User: One phenylalanine catches my eye on this target, an N-acetylmuramoyl-L-alanine amidase from Alphaproteobacteria. It is the only aromatic side chain at the site. Here are the two chains, each numbered sequentially; the binder is a nanobody.
Target: MIERETTDTIVIHCADTPDDRDVDMATIKKWHVEERGWSDIGYHFVIRRNGLVEAGRDIKLSGAHARQVNGTSVGVCMVGKENFDPRQFESLRDTVQMLLKLYPDSKVIGHCDVEPKKPNCPGFDVSKWFNEAIPSIDRP
Starting binder: EVQLVESGGGQVETGGSLRLSCQASGSTSGIIQTAWFRQRPGKEREFVATISRRGSYTTYGSSVKGRFTISRDNAKSTVYLQMNSLKPEDTAVYYCYALVLYRESWGQGTQVTVSS

Computed backbone of the complex, before any changes:
């Protein structure tokens, strides 16, 4: 696995799992490593249905979550498909705020914004969410 | 880096109460989320409770909901776990957990023993 030299993007994903099924980082890691043959989970962070945030792939390493930007982005996965819990959105806000302190000027986008073949990922309008949750006055 | 120190464990009878504390030190401004986990004898470590960075949401494991309360005192960089109506199955080592961007941090653990 390769370290990123630069980080300019934070990409928000969903796990594309049923909204009533709690999936954890260890399960996604098993899918990526054991079923897909990857060296590690593709996401850097996983936000479970109950709002618990779990670390995935080492944040310094290139991800395996968005082919076009794996080498320059951090991937954050919201467990679910389209109806996320308010606790997940709070955890996403806290995670993204902290990421922006480490990588100022990063774009915050949805998977669908960089991969047109994934039009439903993450299942909500990331730009609208981001501007409401972290308005420009609260950004680093 | 973040160091976590738990305290407040001990022995208590069934139905009793204990309050655990977790004091964070070091680069605490980098903490995304704080939580309690526990490891019961012969079991894997399991989630107990978490509190959001702003304190607006709390979440509990199903076996402790209604009996345990997580809270925080930001001035002391401390997170608490109030454990009421304790049962023998709550006997475990309780661990404080903090998620930071580069790594997870764990405390050393504190033993809670609930006797019948």
């Amino acid at each position: 696995m390769i370290e990123r030299e630069t980080t300019d993007t934070i990409v928000i994903h969903c796990a594309d799992t049923p909204d009533d099924r709690d999936v954890d980082m260890a399960t996604i890691k098993k899918w990526h490593v054991e079923e897909r043959g990857w060296s590690d989970i593709g996401y850097h962070f996983v936000i479970r249905r109950n709002g618990l945030v779990e670390a995935g792939r080492d944040i310094k390493l290139s991800g395996a979550h968005a082919r076009q930007v794996n080498g320059t982005s951090v991937g954050v996965c919201m467990v679910g498909k389209e109806n996320f819990d308010p606790r997940q959105f709070e955890s996403l806000r806290d995670t993204v705020q902290m990421l922006l302190k480490l990588y100022p000027d990063s774009k915050v986008i949805g998977h669908c914004d960089v991969e047109p073949k994934k039009p439903n990922c993450p299942g909500f309008d990331v730009s609208k969410w981001f501007n409401e949750a972290i308005p420009s006055i609260d950004r680093p | 880096e973040v160091q976590l120190v738990e305290s407040g464990g001990g022995q208590v009878e069934t139905g009793g109460s204990l309050r655990l504390s977790c004091q964070a030190s070091g680069s605490t401004s980098g903490i995304i989320q704080t939580a309690w986990f526990r490891q019961r004898p012969g079991k894997e470590r399991e989630f107990v409770a978490t509190i959001s960075r702003r304190g607006s949401y709390t979440t509990y494991g199903s076996s402790v909901k209604g009996r345990f309360t997580i809270s925080r005192d930001n001035a002391k960089s401390t997170v608490y776990l109030q454990m009421n109506s304790l049962k023998p199955e709550d006997t475990a080592v309780y661990y404080c957990y903090a998620l930071v961007l580069y790594r997870e941090s764990w405390g050393q653990g504190t033993q809670v023993t609930v006797s019948s």
What surrounds that phenylalanine, and how does the binder meet it?

Advisor: It is Phe45, on a strand beside the target's Val53 and Ala55, with Met98, Leu99 and Leu102 on a nearby helix. The binder's Leu99 and Leu101, both in CDR3, touch it. Further along, the target turns charged, with Arg87, Glu90, Arg93, Asp94 and Lys101 facing mostly CDR2. All of this comes from computation: the structures are models, and every shift in binding is a forecast, not a measurement.

User: Take the starting design as the parent. The first candidate carries R54G and L99N. Is it expected to increase the affinity of the binder for the target?

Advisor: No; a large decrease is expected, so the parent stays. In CDR2, Arg54 lies against the target's Arg93, while Gly54 touches nothing steadily. In CDR3, Leu99 covers Phe45, Val53 and Ala55; Asn99 keeps only Val53, adding a hydrogen bond to its backbone. A polar side chain probably suits this greasy patch poorly, though the two swaps can't be separated.

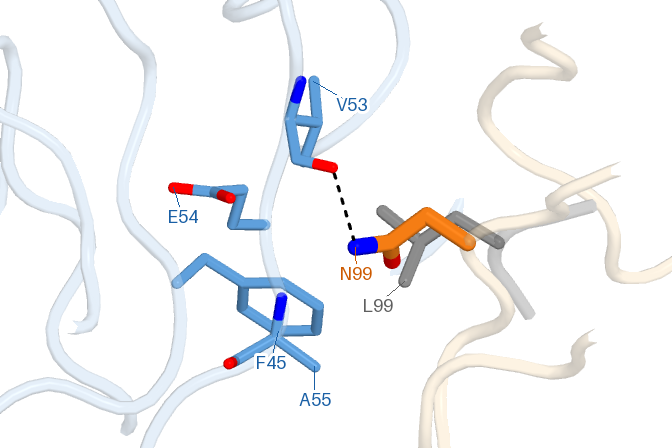
L99N in close-up, with the old side chain gray, the new one orange and the target's Phe45, Val53, Glu54 and Ala55 blue. Here and below, any dashes link polar atoms that lie close in one sampled model; a bond that most other predictions lack is treated as absent in the text.

User: Next, three CDR2 swaps on the same parent: R53K, R54D and S56R. Characterise their effect on binding to the target.

Advisor: Strongly unfavourable: predicted binding suffers badly, and the parent is kept. Lys53 still reaches the target's Asp94, as Arg53 does. Arg56 trades the hydrogen bond of Ser56 to Glu90 for a salt bridge with the same residue. Asp54, however, leaves Arg93 and ends up near Glu90, where two negative charges may repel each other. Which swap costs most is unknown.

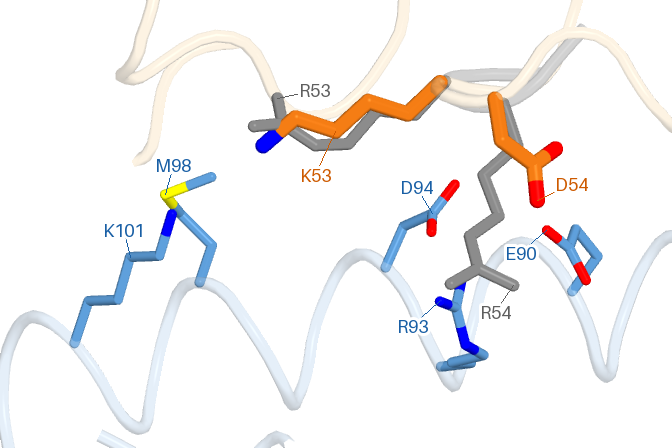
R53K and R54D beside the target's Glu90, Arg93, Asp94, Met98 and Lys101.

User: Now R53I with L101W. Is this candidate predicted to strengthen or weaken binding to the target?

Advisor: Predicted to weaken it, by a wide margin; the parent is unchanged. Arg53 packs on the target's Asp94, which Ile53 hardly reaches. In CDR3, Leu101 nestles among Phe45, Ile59, Met98, Leu99 and Leu102. Trp101 keeps Met98 and Leu102 and adds Lys101, but loses the rest. Tryptophan may simply be too bulky here, although R53I could share the blame.

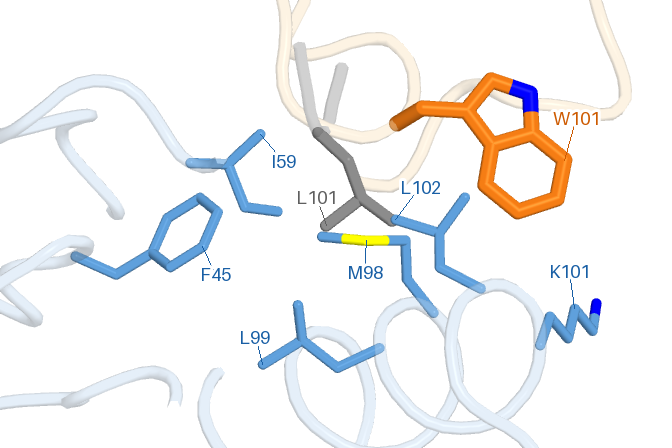
L101W among the target's Phe45, Ile59, Met98, Leu99, Lys101 and Leu102.

User: The next candidate pairs G30N in CDR1 with Y57W in CDR2. Does it weaken or strengthen the association of the binder with the target?

Advisor: It strengthens it, according to the prediction, and becomes the new parent. Tyr57 packs on the target's Arg87 and Glu90. Trp57 keeps Arg87, adds Gly51 and forms a hydrogen bond to Glu90. Residue 30 only grazes Met98 either way. The larger aromatic surface is a plausible source of the gain, but G30N came along and can't be ruled out.

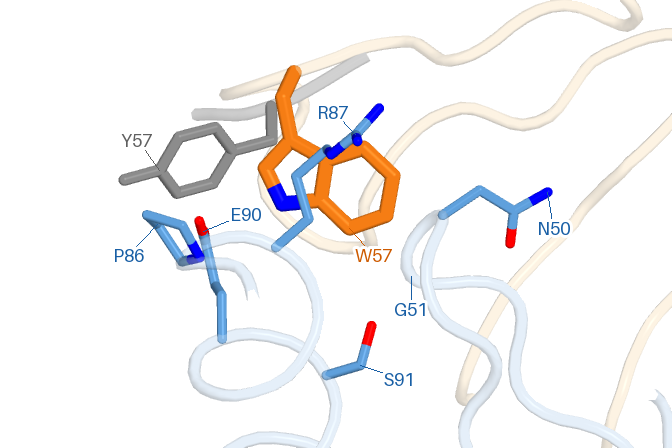
Y57W near the target's Asn50, Gly51, Pro86, Arg87, Glu90 and Ser91.

User: From that new parent, consider Y97H and R103G, both in CDR3. Is an increase in affinity expected?

Advisor: Yes, an increase is expected, and this candidate takes over as the parent. The contacts don't explain why. Tyr97 has a hydrogen bond to the backbone of the target's Val53, and His97 has no steady contact. Residue 103 touches nothing before or after. Elsewhere, the binder's Gln33 gains a hydrogen bond to Ser91, while Glu104 lets go of Ala55.

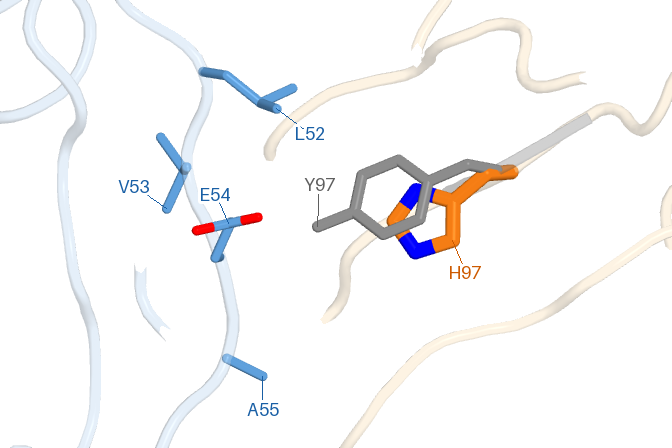
Y97H near the target's Leu52, Val53, Glu54 and Ala55.

User: Then I31F, T50L and V100T together. Characterise their effect on binding.

Advisor: Neutral: predicted binding is essentially unaltered, so the parent stays. Phe31 skims Met98 much as Ile31 does, Leu50 still packs on the target's Leu52 as Thr50 does, and Thr100 remains at the fringe of Phe45. The binder's Phe47 loses Leu52, and Thr59 loses its hydrogen bond to the backbone of Asn50. Perhaps these positions tolerate change because their own contacts are so modest.

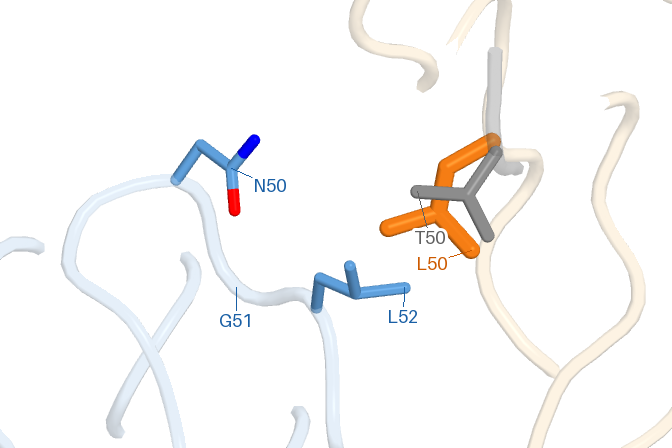
T50L against the target's Asn50, Gly51 and Leu52.

User: What about R54H with S56L? Is that candidate predicted to strengthen or weaken binding?

Advisor: Predicted to weaken it; the parent holds. His54 only brushes Arg93 and Asp94, where Arg54 packs on Arg93. Ser56 has a hydrogen bond to the target's Glu90, and Leu56 scarcely meets that residue. A greasy side chain can't replace that polar link, which may account for part of the loss.

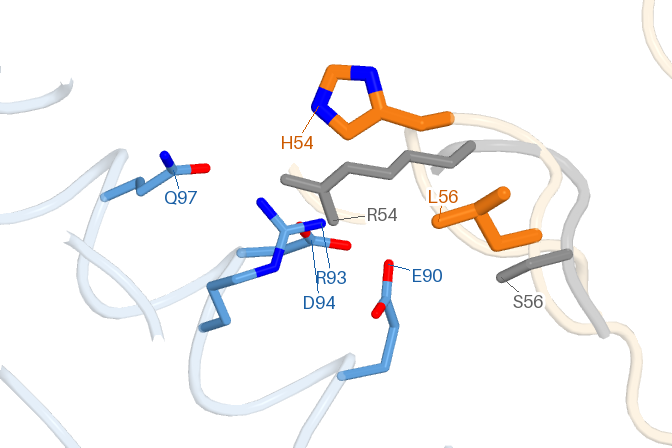
R54H and S56L near the target's Glu90, Arg93, Asp94 and Gln97.

User: Another CDR2 set: S52Y, R54H and W57E. Does it weaken or strengthen the association?

Advisor: It weakens it severely, by prediction, and the parent remains. Tyr52 gains contact with the target's Arg87 and Glu90, plus a hydrogen bond to the backbone of Arg87. His54 again only brushes its neighbours. Glu57 gives up Gly51 and Glu90 and hardly meets Arg87. Putting a negative charge near Glu90 is a likely problem, though three swaps are mixed together.

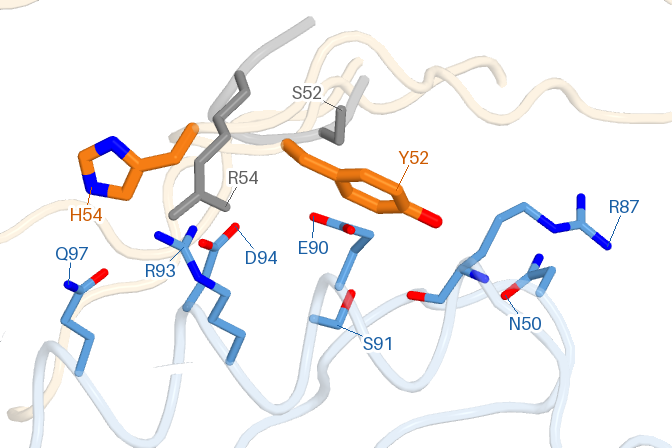
S52Y and R54H near the target's Asn50, Arg87, Glu90, Ser91, Arg93, Asp94 and Gln97.

User: Back to CDR3, with H97Y, L99A and L101V on the current parent. Is an increase in affinity expected?

Advisor: Yes, an increase is expected, and this candidate becomes the parent. Tyr97 now packs on the target's Glu54, with a hydrogen bond to the backbone of Ala55. Ala99 keeps Val53 but drops Ala55. Val101 holds Met98, Leu99 and Leu102 while giving up Phe45 and Ile59. The binder's Ile32 gains Phe45, Val53 and Asp94, perhaps because the smaller side chains leave it room. No single swap can claim the credit.

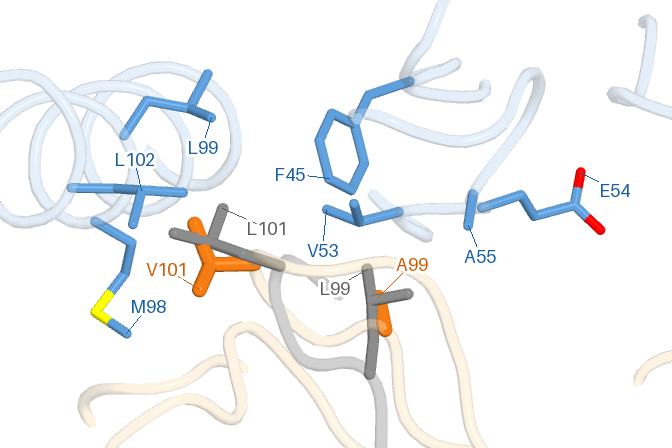
L99A and L101V among the target's Phe45, Val53, Glu54, Ala55, Met98, Leu99 and Leu102.

User: With that as the parent, try S52R and T59S. How would you characterise their effect?

Advisor: Neutral: predicted binding hardly moves, and the parent stays. Ser52 merely grazes Glu90, whereas Arg52 forms salt bridges with the target's Glu90 and Asp94. It also sits close to Arg93, whose matching charge may offset the attraction. Ser59 retains all of Thr59's contacts: packing on Asn50, a hydrogen bond to that residue's backbone and another to Arg87.

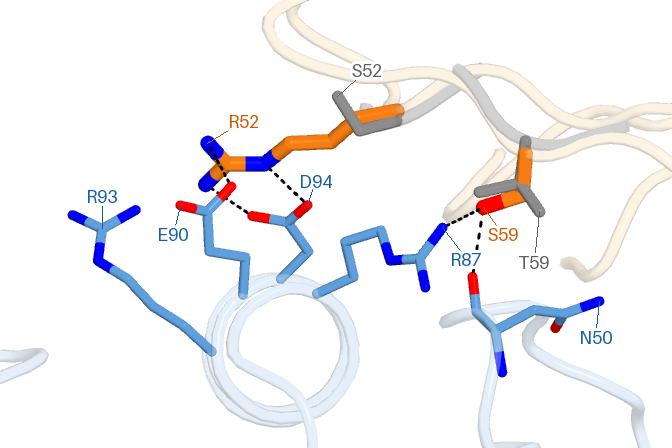
S52R and T59S near the target's Asn50, Arg87, Glu90, Arg93 and Asp94.

User: Now I31L, I32L and Y97S. Is this candidate predicted to strengthen or weaken binding?

Advisor: Predicted to weaken it greatly, so the parent is retained. Leu32 keeps Phe45, Thr95 and Met98 but loses the target's Val53 and Asp94. Ser97 makes no steady contact, giving up Tyr97's place on Glu54 and its hydrogen bond to Ala55's backbone. Residue 31 stays marginal. Serine is probably too small to do tyrosine's job, but I32L may matter as well.

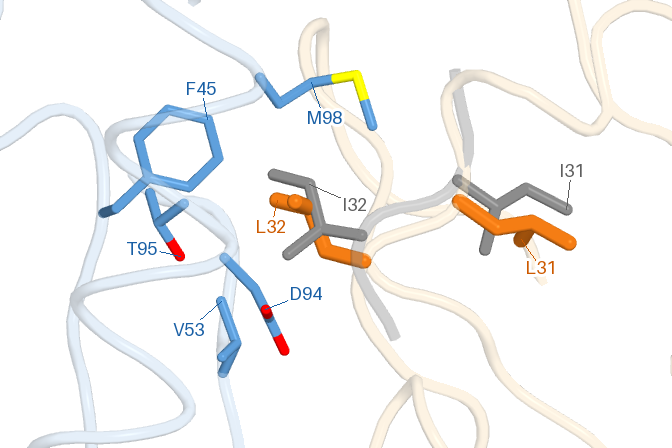
I31L and I32L near the target's Phe45, Val53, Asp94, Thr95 and Met98.

User: Next, R53M and W57S. Does this pair weaken or strengthen the association?

Advisor: It weakens it, the prediction says, and the parent is kept. Met53 only skims Asp94, on which Arg53 packs. Ser57 preserves the hydrogen bond to the target's Glu90 but loses the packing on Gly51 and Arg87. That hints that the broad aromatic surface counts as well as the polar link, with the caveat that R53M changed too.

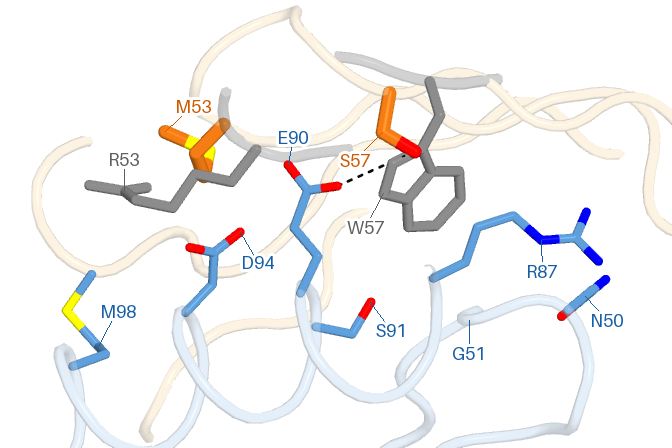
R53M and W57S near the target's Asn50, Gly51, Arg87, Glu90, Ser91, Asp94 and Met98.

User: Suppose residue 57 returns to tyrosine and residue 101 to leucine: W57Y with V101L. Is an increase expected?

Advisor: No; a decrease is expected, and the parent stands. Tyr57 looks well connected, packing on Gly51, Arg87 and Glu90 with hydrogen bonds to Gly51's backbone and to Ser91. Leu101 keeps the target's Met98 and Leu99 but loses Leu102. Meanwhile the binder's Gln33 loses its own hydrogen bonds to Gly51's backbone and Ser91, which may cancel what Tyr57 gains.

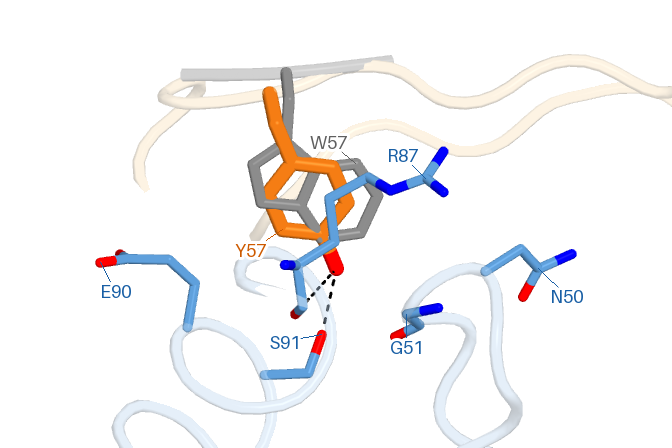
W57Y near the target's Asn50, Gly51, Arg87, Glu90 and Ser91.

User: How would you characterise T34N with E104P?

Advisor: Neutral: predicted binding stays about level, leaving the parent in place. Residue 34, in CDR1, has no steady contact with the target in either form. Pro104 still packs on Ala55, as Glu104 does. It seems the glutamate's charge isn't needed there.

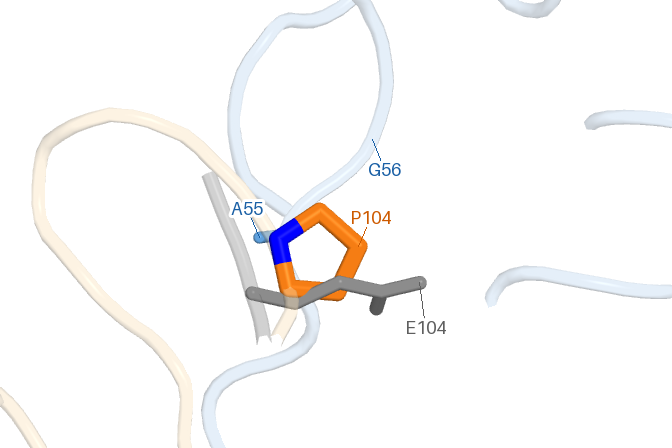
E104P beside the target's Ala55 and Gly56.

User: And I32P, V101I and E104D together? Stronger or weaker?

Advisor: Predicted to be much weaker; the parent remains. The modelling can't place this candidate reliably on the target, so there are no new contacts to compare. In the parent, Ile32 touches Phe45, Val53, Asp94, Thr95 and Met98, Val101 covers Met98, Leu99 and Leu102, and Glu104 meets Ala55. Proline's rigidity may disturb CDR1, but that is only a guess with three swaps in play.

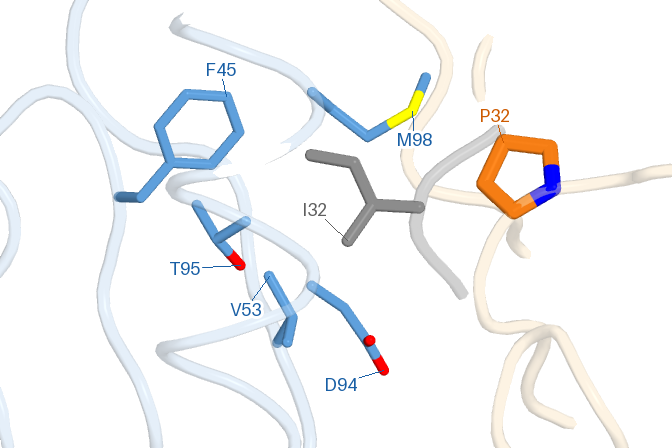
I32P, laid onto the earlier design's pose, near the target's Phe45, Val53, Asp94, Thr95 and Met98.

User: One more on this parent: I32F, Q33S and W57Y. Does it weaken or strengthen the association?

Advisor: It weakens it markedly, again by prediction, and the parent is unchanged. Phe32 gains the target's Leu99 but loses Asp94. Ser33 keeps Val53 and the hydrogen bond to its backbone, yet loses Leu52 and the hydrogen bonds to Gly51's backbone and Ser91. Serine is probably too short to replace glutamine. Tyr57 gains hydrogen bonds, but they don't rescue the set.

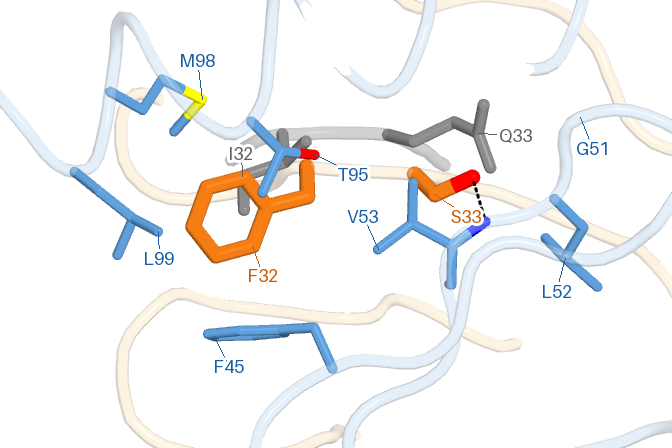
I32F and Q33S near the target's Phe45, Gly51, Leu52, Val53, Thr95, Met98 and Leu99.

User: So which design finishes as the best?

Advisor: The parent set by H97Y, L99A and L101V. Compared with the start, it carries G30N, Y57W, L99A, L101V and R103G, with Tyr97 restored, and it is predicted to bind far better.
Final binder: EVQLVESGGGQVETGGSLRLSCQASGSTSNIIQTAWFRQRPGKEREFVATISRRGSWTTYGSSVKGRFTISRDNAKSTVYLQMNSLKPEDTAVYYCYAAVVYGESWGQGTQVTVSS

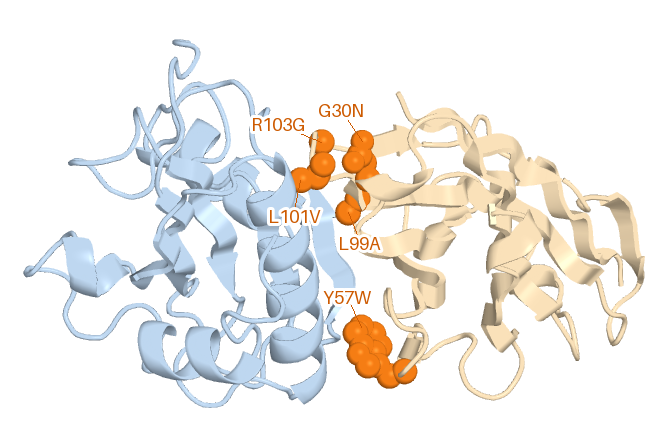
The whole final complex, target pale blue and binder pale orange, with the side chains that differ from the start as orange spheres.

User: What, then, does this target want from a binder?

Advisor: Around Phe45, Val53 and the Met98 helix, the predictions favor compact, greasy side chains: Ile32 in CDR1, with Ala99 and Val101 in CDR3. Leucine, phenylalanine and proline at 32, asparagine at 99 and tryptophan at 101 all appeared in candidates that lost heavily.

Along the strand, they favor Gln33, whose side chain bonds to the backbones of Gly51 and Val53. Tyr97 suits Glu54 and Ala55, though histidine there once accompanied a gain.

Facing Arg87 and Glu90, they favor Trp57 for its aromatic surface and polar link, and Ser56 for its hydrogen bond. Arg53 beside Asp94 is also worth keeping. So is Arg54, although its closeness to Arg93 leaves the reason unclear. Avoid adding negative charge near Glu90.

Positions 31, 34, 50, 52, 59, 100 and 104 each accepted at least one swap without a predicted cost. Because every candidate combined swaps, these are leanings, not proofs for any single residue.